Side-chain preferences of a minibinder against a MIP18 family-like protein

The starting design was a helical minibinder of 64 residues that could not be placed reliably on its target, a MIP18 family-like domain-containing protein from Betaproteobacteria. All structures and outcomes described here were computed, and none was measured.

Target sequence: MTKEAAAASDRSALDEEQVRDVLRQVIDPEVGRDIVSLGLVYRVEVAPGSLVIEMTMTSPACPMGDMIVDDVHAALARVLPDTIGPDIRLVWEPPWNPSMMDEATKQHFGWTPE

Starting binder sequence: SKEYKERLSDKLAEPFPEHRDVIKKIIEENGIDAVKAVIKYLIKNGEKKKVKEYFDPRLLKLLA

In silico complex, binder last:
């Protein structure tokens, strides 16, 4: 069995990029952009039967935090088997800043470093 | 979605309960720019100080 065939037969073996593509469906409503483009997804850890996502918000006082986390769970539930419950961890280090946005998003907002 | 917009209007209206119906209408009538439109409405309607206290200033700068 080739490496490609083994990966295709393991439904829990979504790679990091595939998970990030799913997460692009989740919009931070305060900013109107997806959480990946905003740089809010710090780490995606994929292992057999498990998925950990470390993510942040644009500020600790963000009133939309629970709404965003609920949307992350909903987006992942559409593509993960029922046996995988993703571990969504809100982290605050490093604190988010606009330099973490991808280049297209920075250009959209006209953002430049200090 | 309709459920998403209801949740968003509930969250945005929490600190501005007097504006709940207008906030809900703005959200229903707008797409991804709905929050920008709500902020603009709130500033125009006497809530500028509270908007600055509630929203992160870096986000307000991005939305301007």
């Amino acid at each position: 069995m080739t490496k490609e065939a083994a990966a295709a037969s393991d439904r829990s073996a979504l790679d990091e990029e595939q998970v990030r593509d799913v997460l692009r469906q989740v919009i931070d409503p305060e900013v109107g952009r997806d959480i990946v483009s905003l740089g809010l997804v710090y780490r995606v850890e994929v292992a057999p039967g498990s998925l950990v996502i470390e993510m942040t918000m644009t500020s600790p006082a963000c009133p939309m935090g629970d709404m965003i986390v609920d949307d992350v769970h909903a987006a992942l539930a559409r593509v993960l088997p029922d046996t995988i419950g993703p571990d969504i961890r809100l982290v605050w280090e490093p604190p988010w800043n606009p330099s973490m946005m991808d280049e297209a998003t920075k250009q959209h907002f006209g953002w430049t470093p200090e | 979605s309709k459920e998403y917009k209801e949740r968003l209007s509930d969250k945005l209206a929490e600190p501005f309960p007097e504006h709940r119906d207008v906030i809900k209408k703005i959200i229903e009538e707008n797409g991804i720019d709905a929050v920008k439109a709500v902020i603009k409405y709130l500033i125009k309607n006497g809530e500028k100080k509270k908007v600055k206290e509630y929203f992160d200033p870096r986000l307000l700068k991005l939305l301007a």

Each trial introduced one or more substitutions into the working design, meaning the best binder up to that point, and was judged against it.

Trial 1. Tyr4Gln, Arg7Leu and Leu8Val in the binder's first helix were combined with Leu62Phe in its fifth. With the starting position uncertain, the old residues had no assignable contacts. The result was a predicted loss, and the starting design was kept. The variant was not reliably placed either, so contacts offered no explanation.

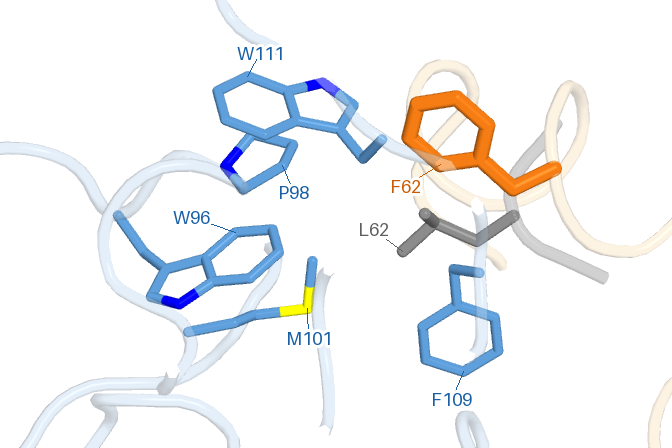
Binder substitution Leu62Phe near target Trp96, Pro98, Met101, Phe109 and Trp111, with the old side chain gray, the new one orange and target residues blue. Dashes in these pictures mark polar contacts in a single prediction; a bond that most other predictions lack is treated as absent in the text.

Trial 2. Ile32Val in a binder loop was paired with Tyr54Phe in the fourth helix, again with no dependable contacts for the old residues. A predicted gain followed, and both were carried forward. The binder now had a defined position, with Phe54 against target Ala61 and Pro63 and Val32 grazing target Pro29. Removing the tyrosine hydroxyl may have suited that nonpolar patch, although neither substitution was tested alone.

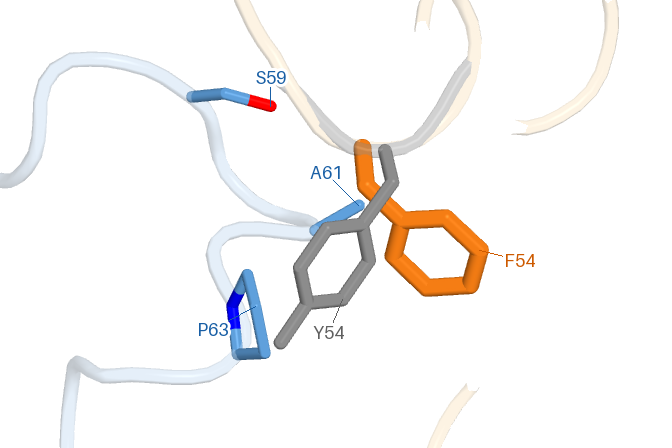
Tyr54Phe beside target Ser59, Ala61 and Pro63, with the old binder laid onto the new pose.

Trial 3. Ala37Glu put an acid in the third helix, where the alanine had no lasting contact with the target. The prediction was essentially unchanged, and alanine was kept. The glutamate found no partner either, suggesting that this position lay outside the interface.

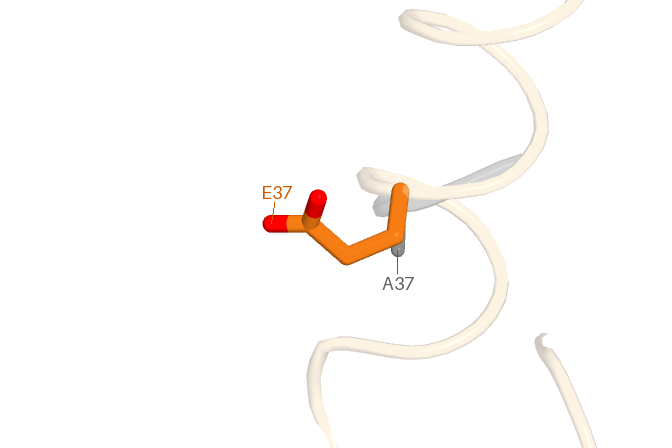
Ala37Glu, with no target residue close enough to be drawn.

Trial 4. Phe54Asp and Leu62Gly replaced the ring lying against target Ala61 and Pro63 and the leucine resting on target Phe109 and Trp111. The pair brought a large predicted loss and was discarded. The binder no longer settled into a credible position, plausibly because two nonpolar contacts had been removed at once. Glycine may also have loosened the fifth helix.

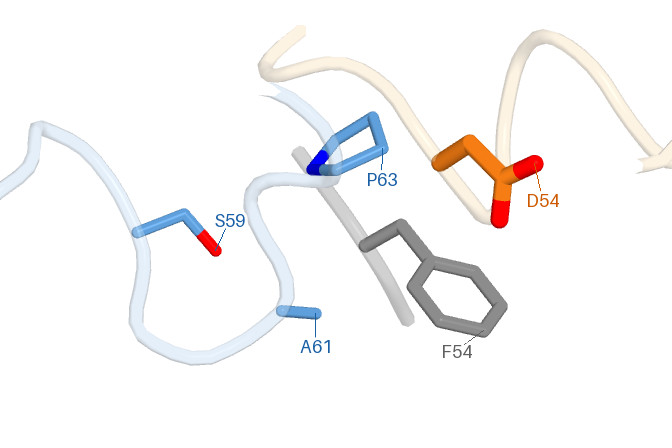
Phe54Asp beside target Ser59, Ala61 and Pro63.

Trial 5. Leu8Glu altered a first-helix residue that nestled among target Pro29, Met64 and Met67. The predicted loss was large, and leucine stayed. No dependable complex was obtained. A carboxylate is costly to strip of water, and a patch of proline and methionines probably offered it nothing in return.

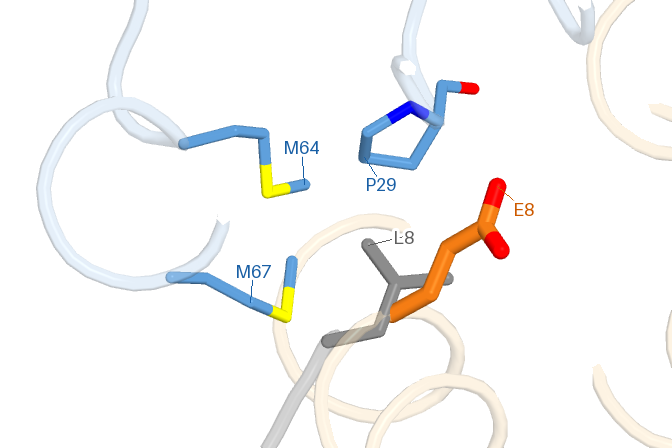
Leu8Glu among target Pro29, Met64 and Met67.

Trial 6. Val35Ile added one carbon to a third-helix side chain that touched target Pro29 and Glu30. This gave a predicted loss and was not retained. The binder's placement became uncertain, which suggested that valine fitted against this target loop with little room to spare.

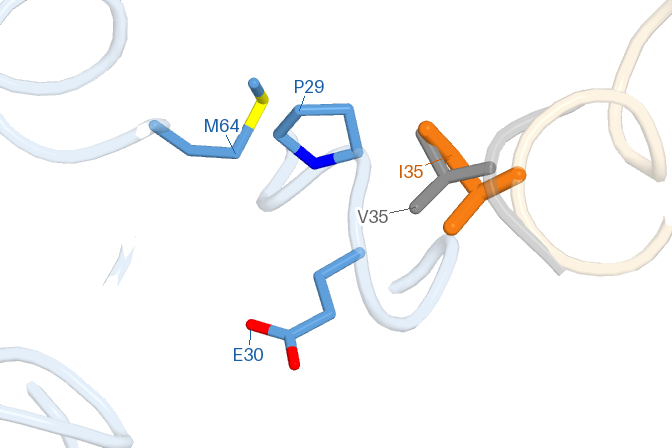
Val35Ile near target Pro29, Glu30 and Met64.

Trial 7. Phe55Asn exchanged a ring in a binder loop, in contact with target Glu30 and Pro63, for a small amide. A predicted loss left the working design as it was. The variant could not be positioned with confidence, perhaps because asparagine lacked the broad nonpolar face that had covered this surface.

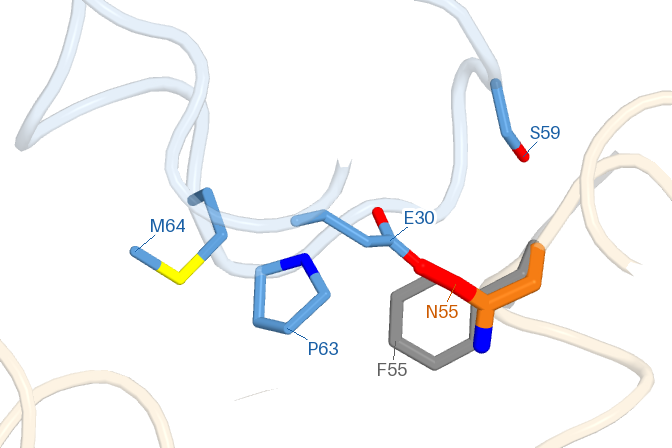
Phe55Asn near target Glu30, Ser59, Pro63 and Met64.

Trial 8. Tyr4Phe, Leu12Ile, Arg58Tyr and Leu62Val were made together. In the binder's first helix, Tyr4 lay against target Met67 and Leu12 brushed target Pro63. In its fifth, Arg58 hydrogen-bonded to the backbone of target Trp96 and touched target Asn97 and Pro98, while Leu62 met target Phe109 and Trp111. The set was dropped after a large predicted loss. No reliable arrangement remained. Losing the arginine's hydrogen bond or the leucine's reach could have contributed, but the effects could not be separated.

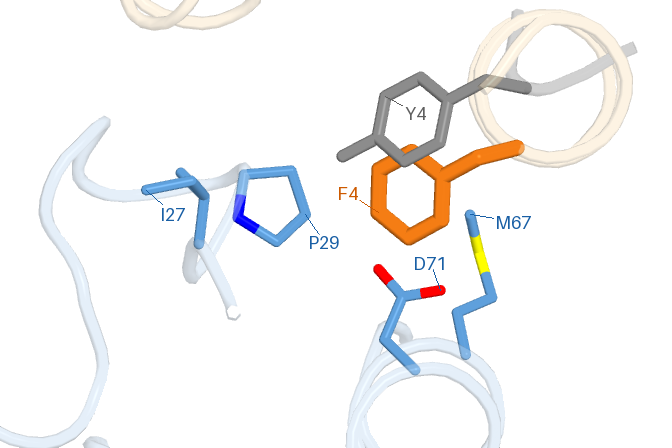
Tyr4Phe near target Ile27, Pro29, Met67 and Asp71.

Trial 9. Lys5Glu in the first helix, Asp33Glu in a loop, Leu59Ile in the fifth helix and Ala64Gln at the C-terminus were combined. Of the old residues, only Leu59 consistently touched the target, at Glu30, Val31 and Thr58. The predicted gain was large, and all four entered the working design. Ile59 kept those neighbours and added target Trp96. Elsewhere, binder Val32 came to rest on target Ile27, and binder Arg58 on target Trp96. The branching of isoleucine may have filled this site better, though the other substitutions could have contributed indirectly.

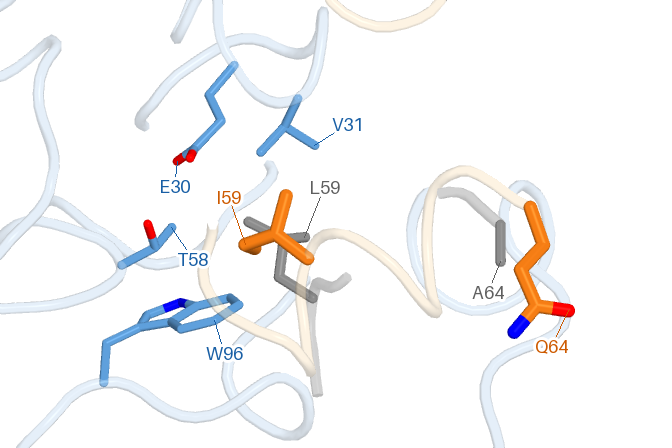
Leu59Ile and Ala64Gln, shown with target Glu30, Val31, Thr58 and Trp96.

Trial 10. Arg7Asn was paired with Val32Asp. The arginine had formed salt bridges with target Asp66 and Asp70 while lying along Met67, and the valine had contacted target Ile27 and Gly32. A large predicted loss ruled out the pair. Asn7 still touched Met67 but made no salt bridges, and Asp32 only skimmed the valine's former partners. Lost charge pairing and an acid beside a nonpolar patch were both plausible causes.

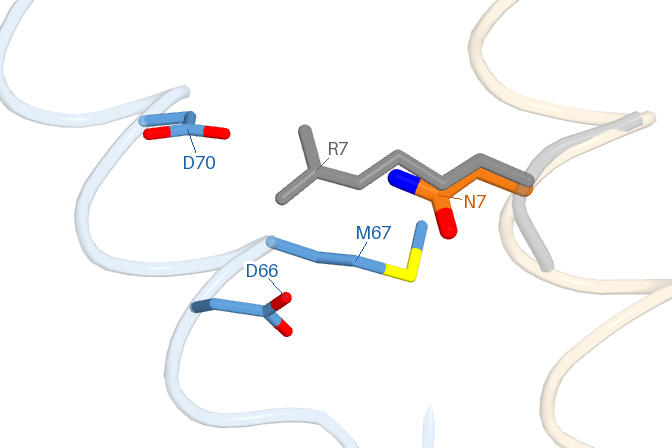
Arg7Asn facing target Asp66, Met67 and Asp70.

Trial 11. Leu12Val shortened a first-helix side chain that by now leaned on target Met64. It produced a predicted gain and was adopted. Val12 made only glancing contact with Met64, so the contacts did not explain the improvement. Possibly the smaller residue let its neighbours seat more comfortably.

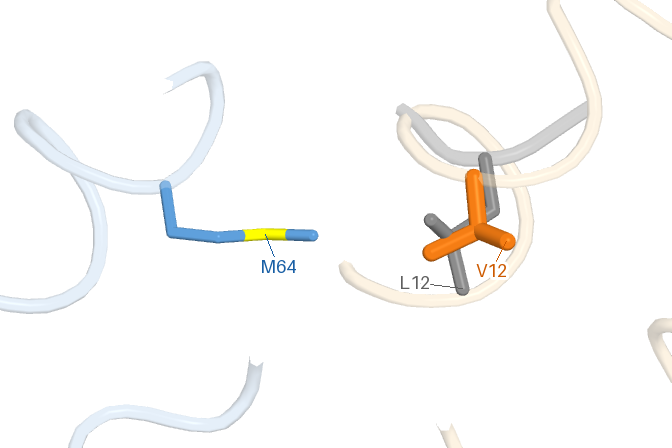
Leu12Val beside target Met64.

Trial 12. Lys52Glu reversed the charge of a fourth-helix residue that had no regular partner on the target. Neither a gain nor a loss was predicted, and lysine remained. The glutamate was likewise unengaged, consistent with a position facing solvent.

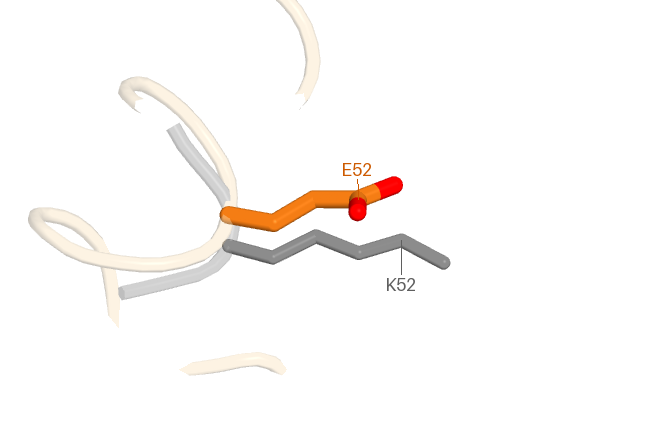
Lys52Glu, with no target residue near enough to show.

Trial 13. Arg7Lys and Val35Leu each preserved the chemical class of the side chain. The arginine had paired with target Asp66 and Asp70 and touched Met67, while the valine had met target Pro29 and Glu30. The outcome was a large predicted loss, and neither was kept. Lys7 retained only Met67, and Leu35 only Pro29. Lysine, like asparagine, apparently could not span the two acids as arginine's guanidinium group did. Leucine, like isoleucine, may have been too bulky at binder position 35. The share of each remained unresolved.

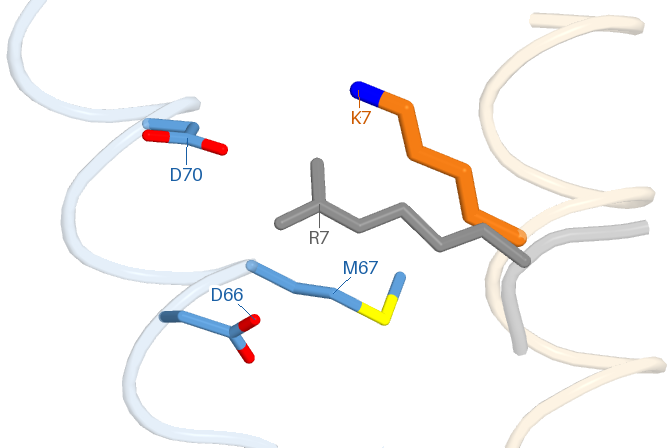
Arg7Lys facing target Asp66, Met67 and Asp70.

Trial 14. Glu53Asp shortened an acidic side chain in the fourth helix that made no persistent target contact. It incurred a large predicted loss and was set aside. Asp53 made no such contact either, leaving the result unexplained by the interface. Aspartate favors helices less than glutamate does, and might have disturbed the segment presenting binder Phe54 and Phe55.

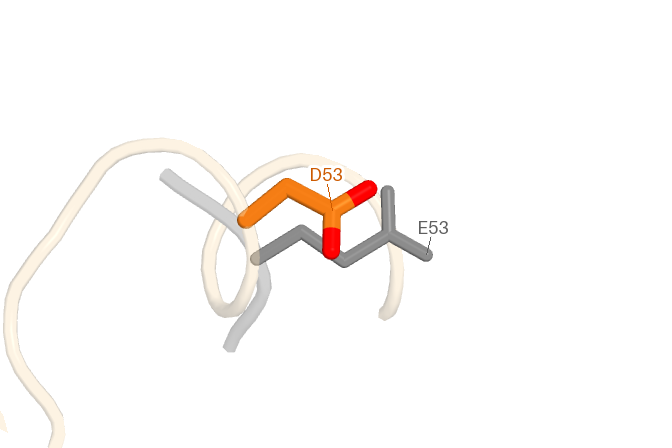
Glu53Asp, with no target residue within drawing range.

Trial 15. Phe55Asn was tried again, now in a working design whose Phe55 rested on target Glu30. This time the predicted loss was large, and phenylalanine was retained. Once more the variant lacked a trustworthy placement, strengthening the inference that the ring helped to seat the binder.

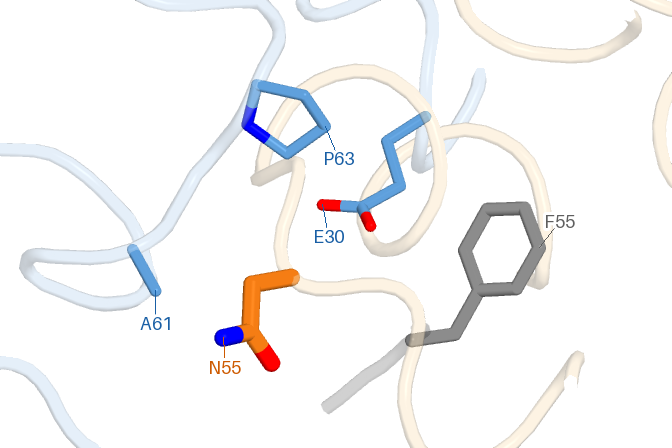
Phe55Asn near target Glu30, Ala61 and Pro63, with the variant laid onto the earlier design's pose.

Trial 16. Leu62Phe, now made alone, enlarged the fifth-helix residue lodged against target Met101, Phe109 and Trp111. A large predicted loss meant that leucine stayed. Phe62 kept these neighbours and reached target Pro98, but other contacts disappeared: the salt bridges from binder Arg7 to target Asp66 and from binder Lys61 to target Glu114, and the contact of binder Val32 with target Ile27. The larger ring probably shifted the whole binder, gaining local contact at the expense of fit elsewhere.

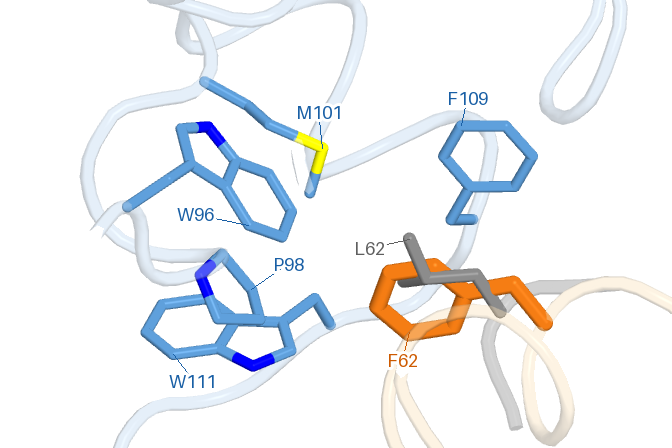
Leu62Phe among target Trp96, Pro98, Met101, Phe109 and Trp111.

The best design overall was that of trial 11, which carried Lys5Glu, Leu12Val, Ile32Val, Asp33Glu, Tyr54Phe, Leu59Ile and Ala64Gln. It showed a large predicted gain over the start, and its interface was modelled with confidence.

Final binder sequence: SKEYEERLSDKVAEPFPEHRDVIKKIIEENGVEAVKAVIKYLIKNGEKKKVKEFFDPRILKLLQ

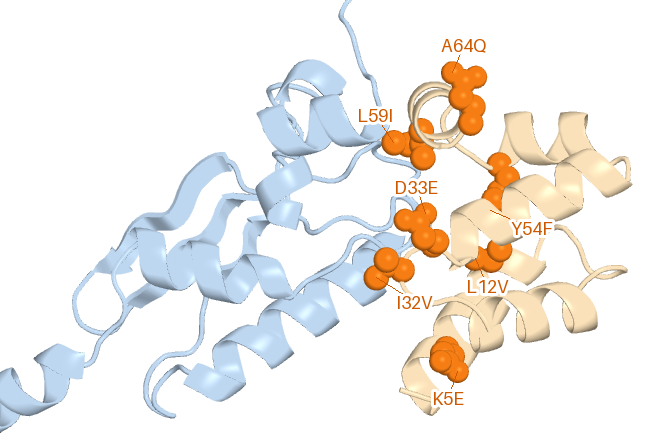
The whole final complex, with the target pale blue, the binder pale orange and side chains that differ from the start as orange spheres.

For this target, the predictions favor closely fitted nonpolar side chains supported by a few basic ones. In the binder's first helix, they favor leucine at position 8 against target Pro29, Met64 and Met67, arginine at 7 for target Asp66 and Asp70, and valine over leucine at 12. Binder Tyr4 also covered target Met67, and binder Lys11 reached target Asp66 and the backbone of Pro63, though neither was tested alone. The target loop from Ile27 to Gly32 appears best served by compact valines at binder positions 32 and 35, with phenylalanines at 54 and 55 meeting target Pro63 and Glu30, respectively.

In the fifth helix, the favored design has isoleucine at 59 against target Glu30, Val31, Thr58 and Trp96, and leucine at 62 against target Met101, Phe109 and Trp111. Beside them, binder Arg58 hydrogen-bonds to the target backbone at Thr58 and Trp96, and binder Lys61 pairs with target Glu114.

Single substitutions argue against glutamate at binder position 8, extra bulk at 35, aspartate at 53, asparagine at 55 and phenylalanine at 62. Combined substitutions argue more tentatively against acids at 32 and 54, replacing Arg7 or shrinking Leu62. At the interface, the predictions favor matching the size and shape of each side chain as well as its chemical class.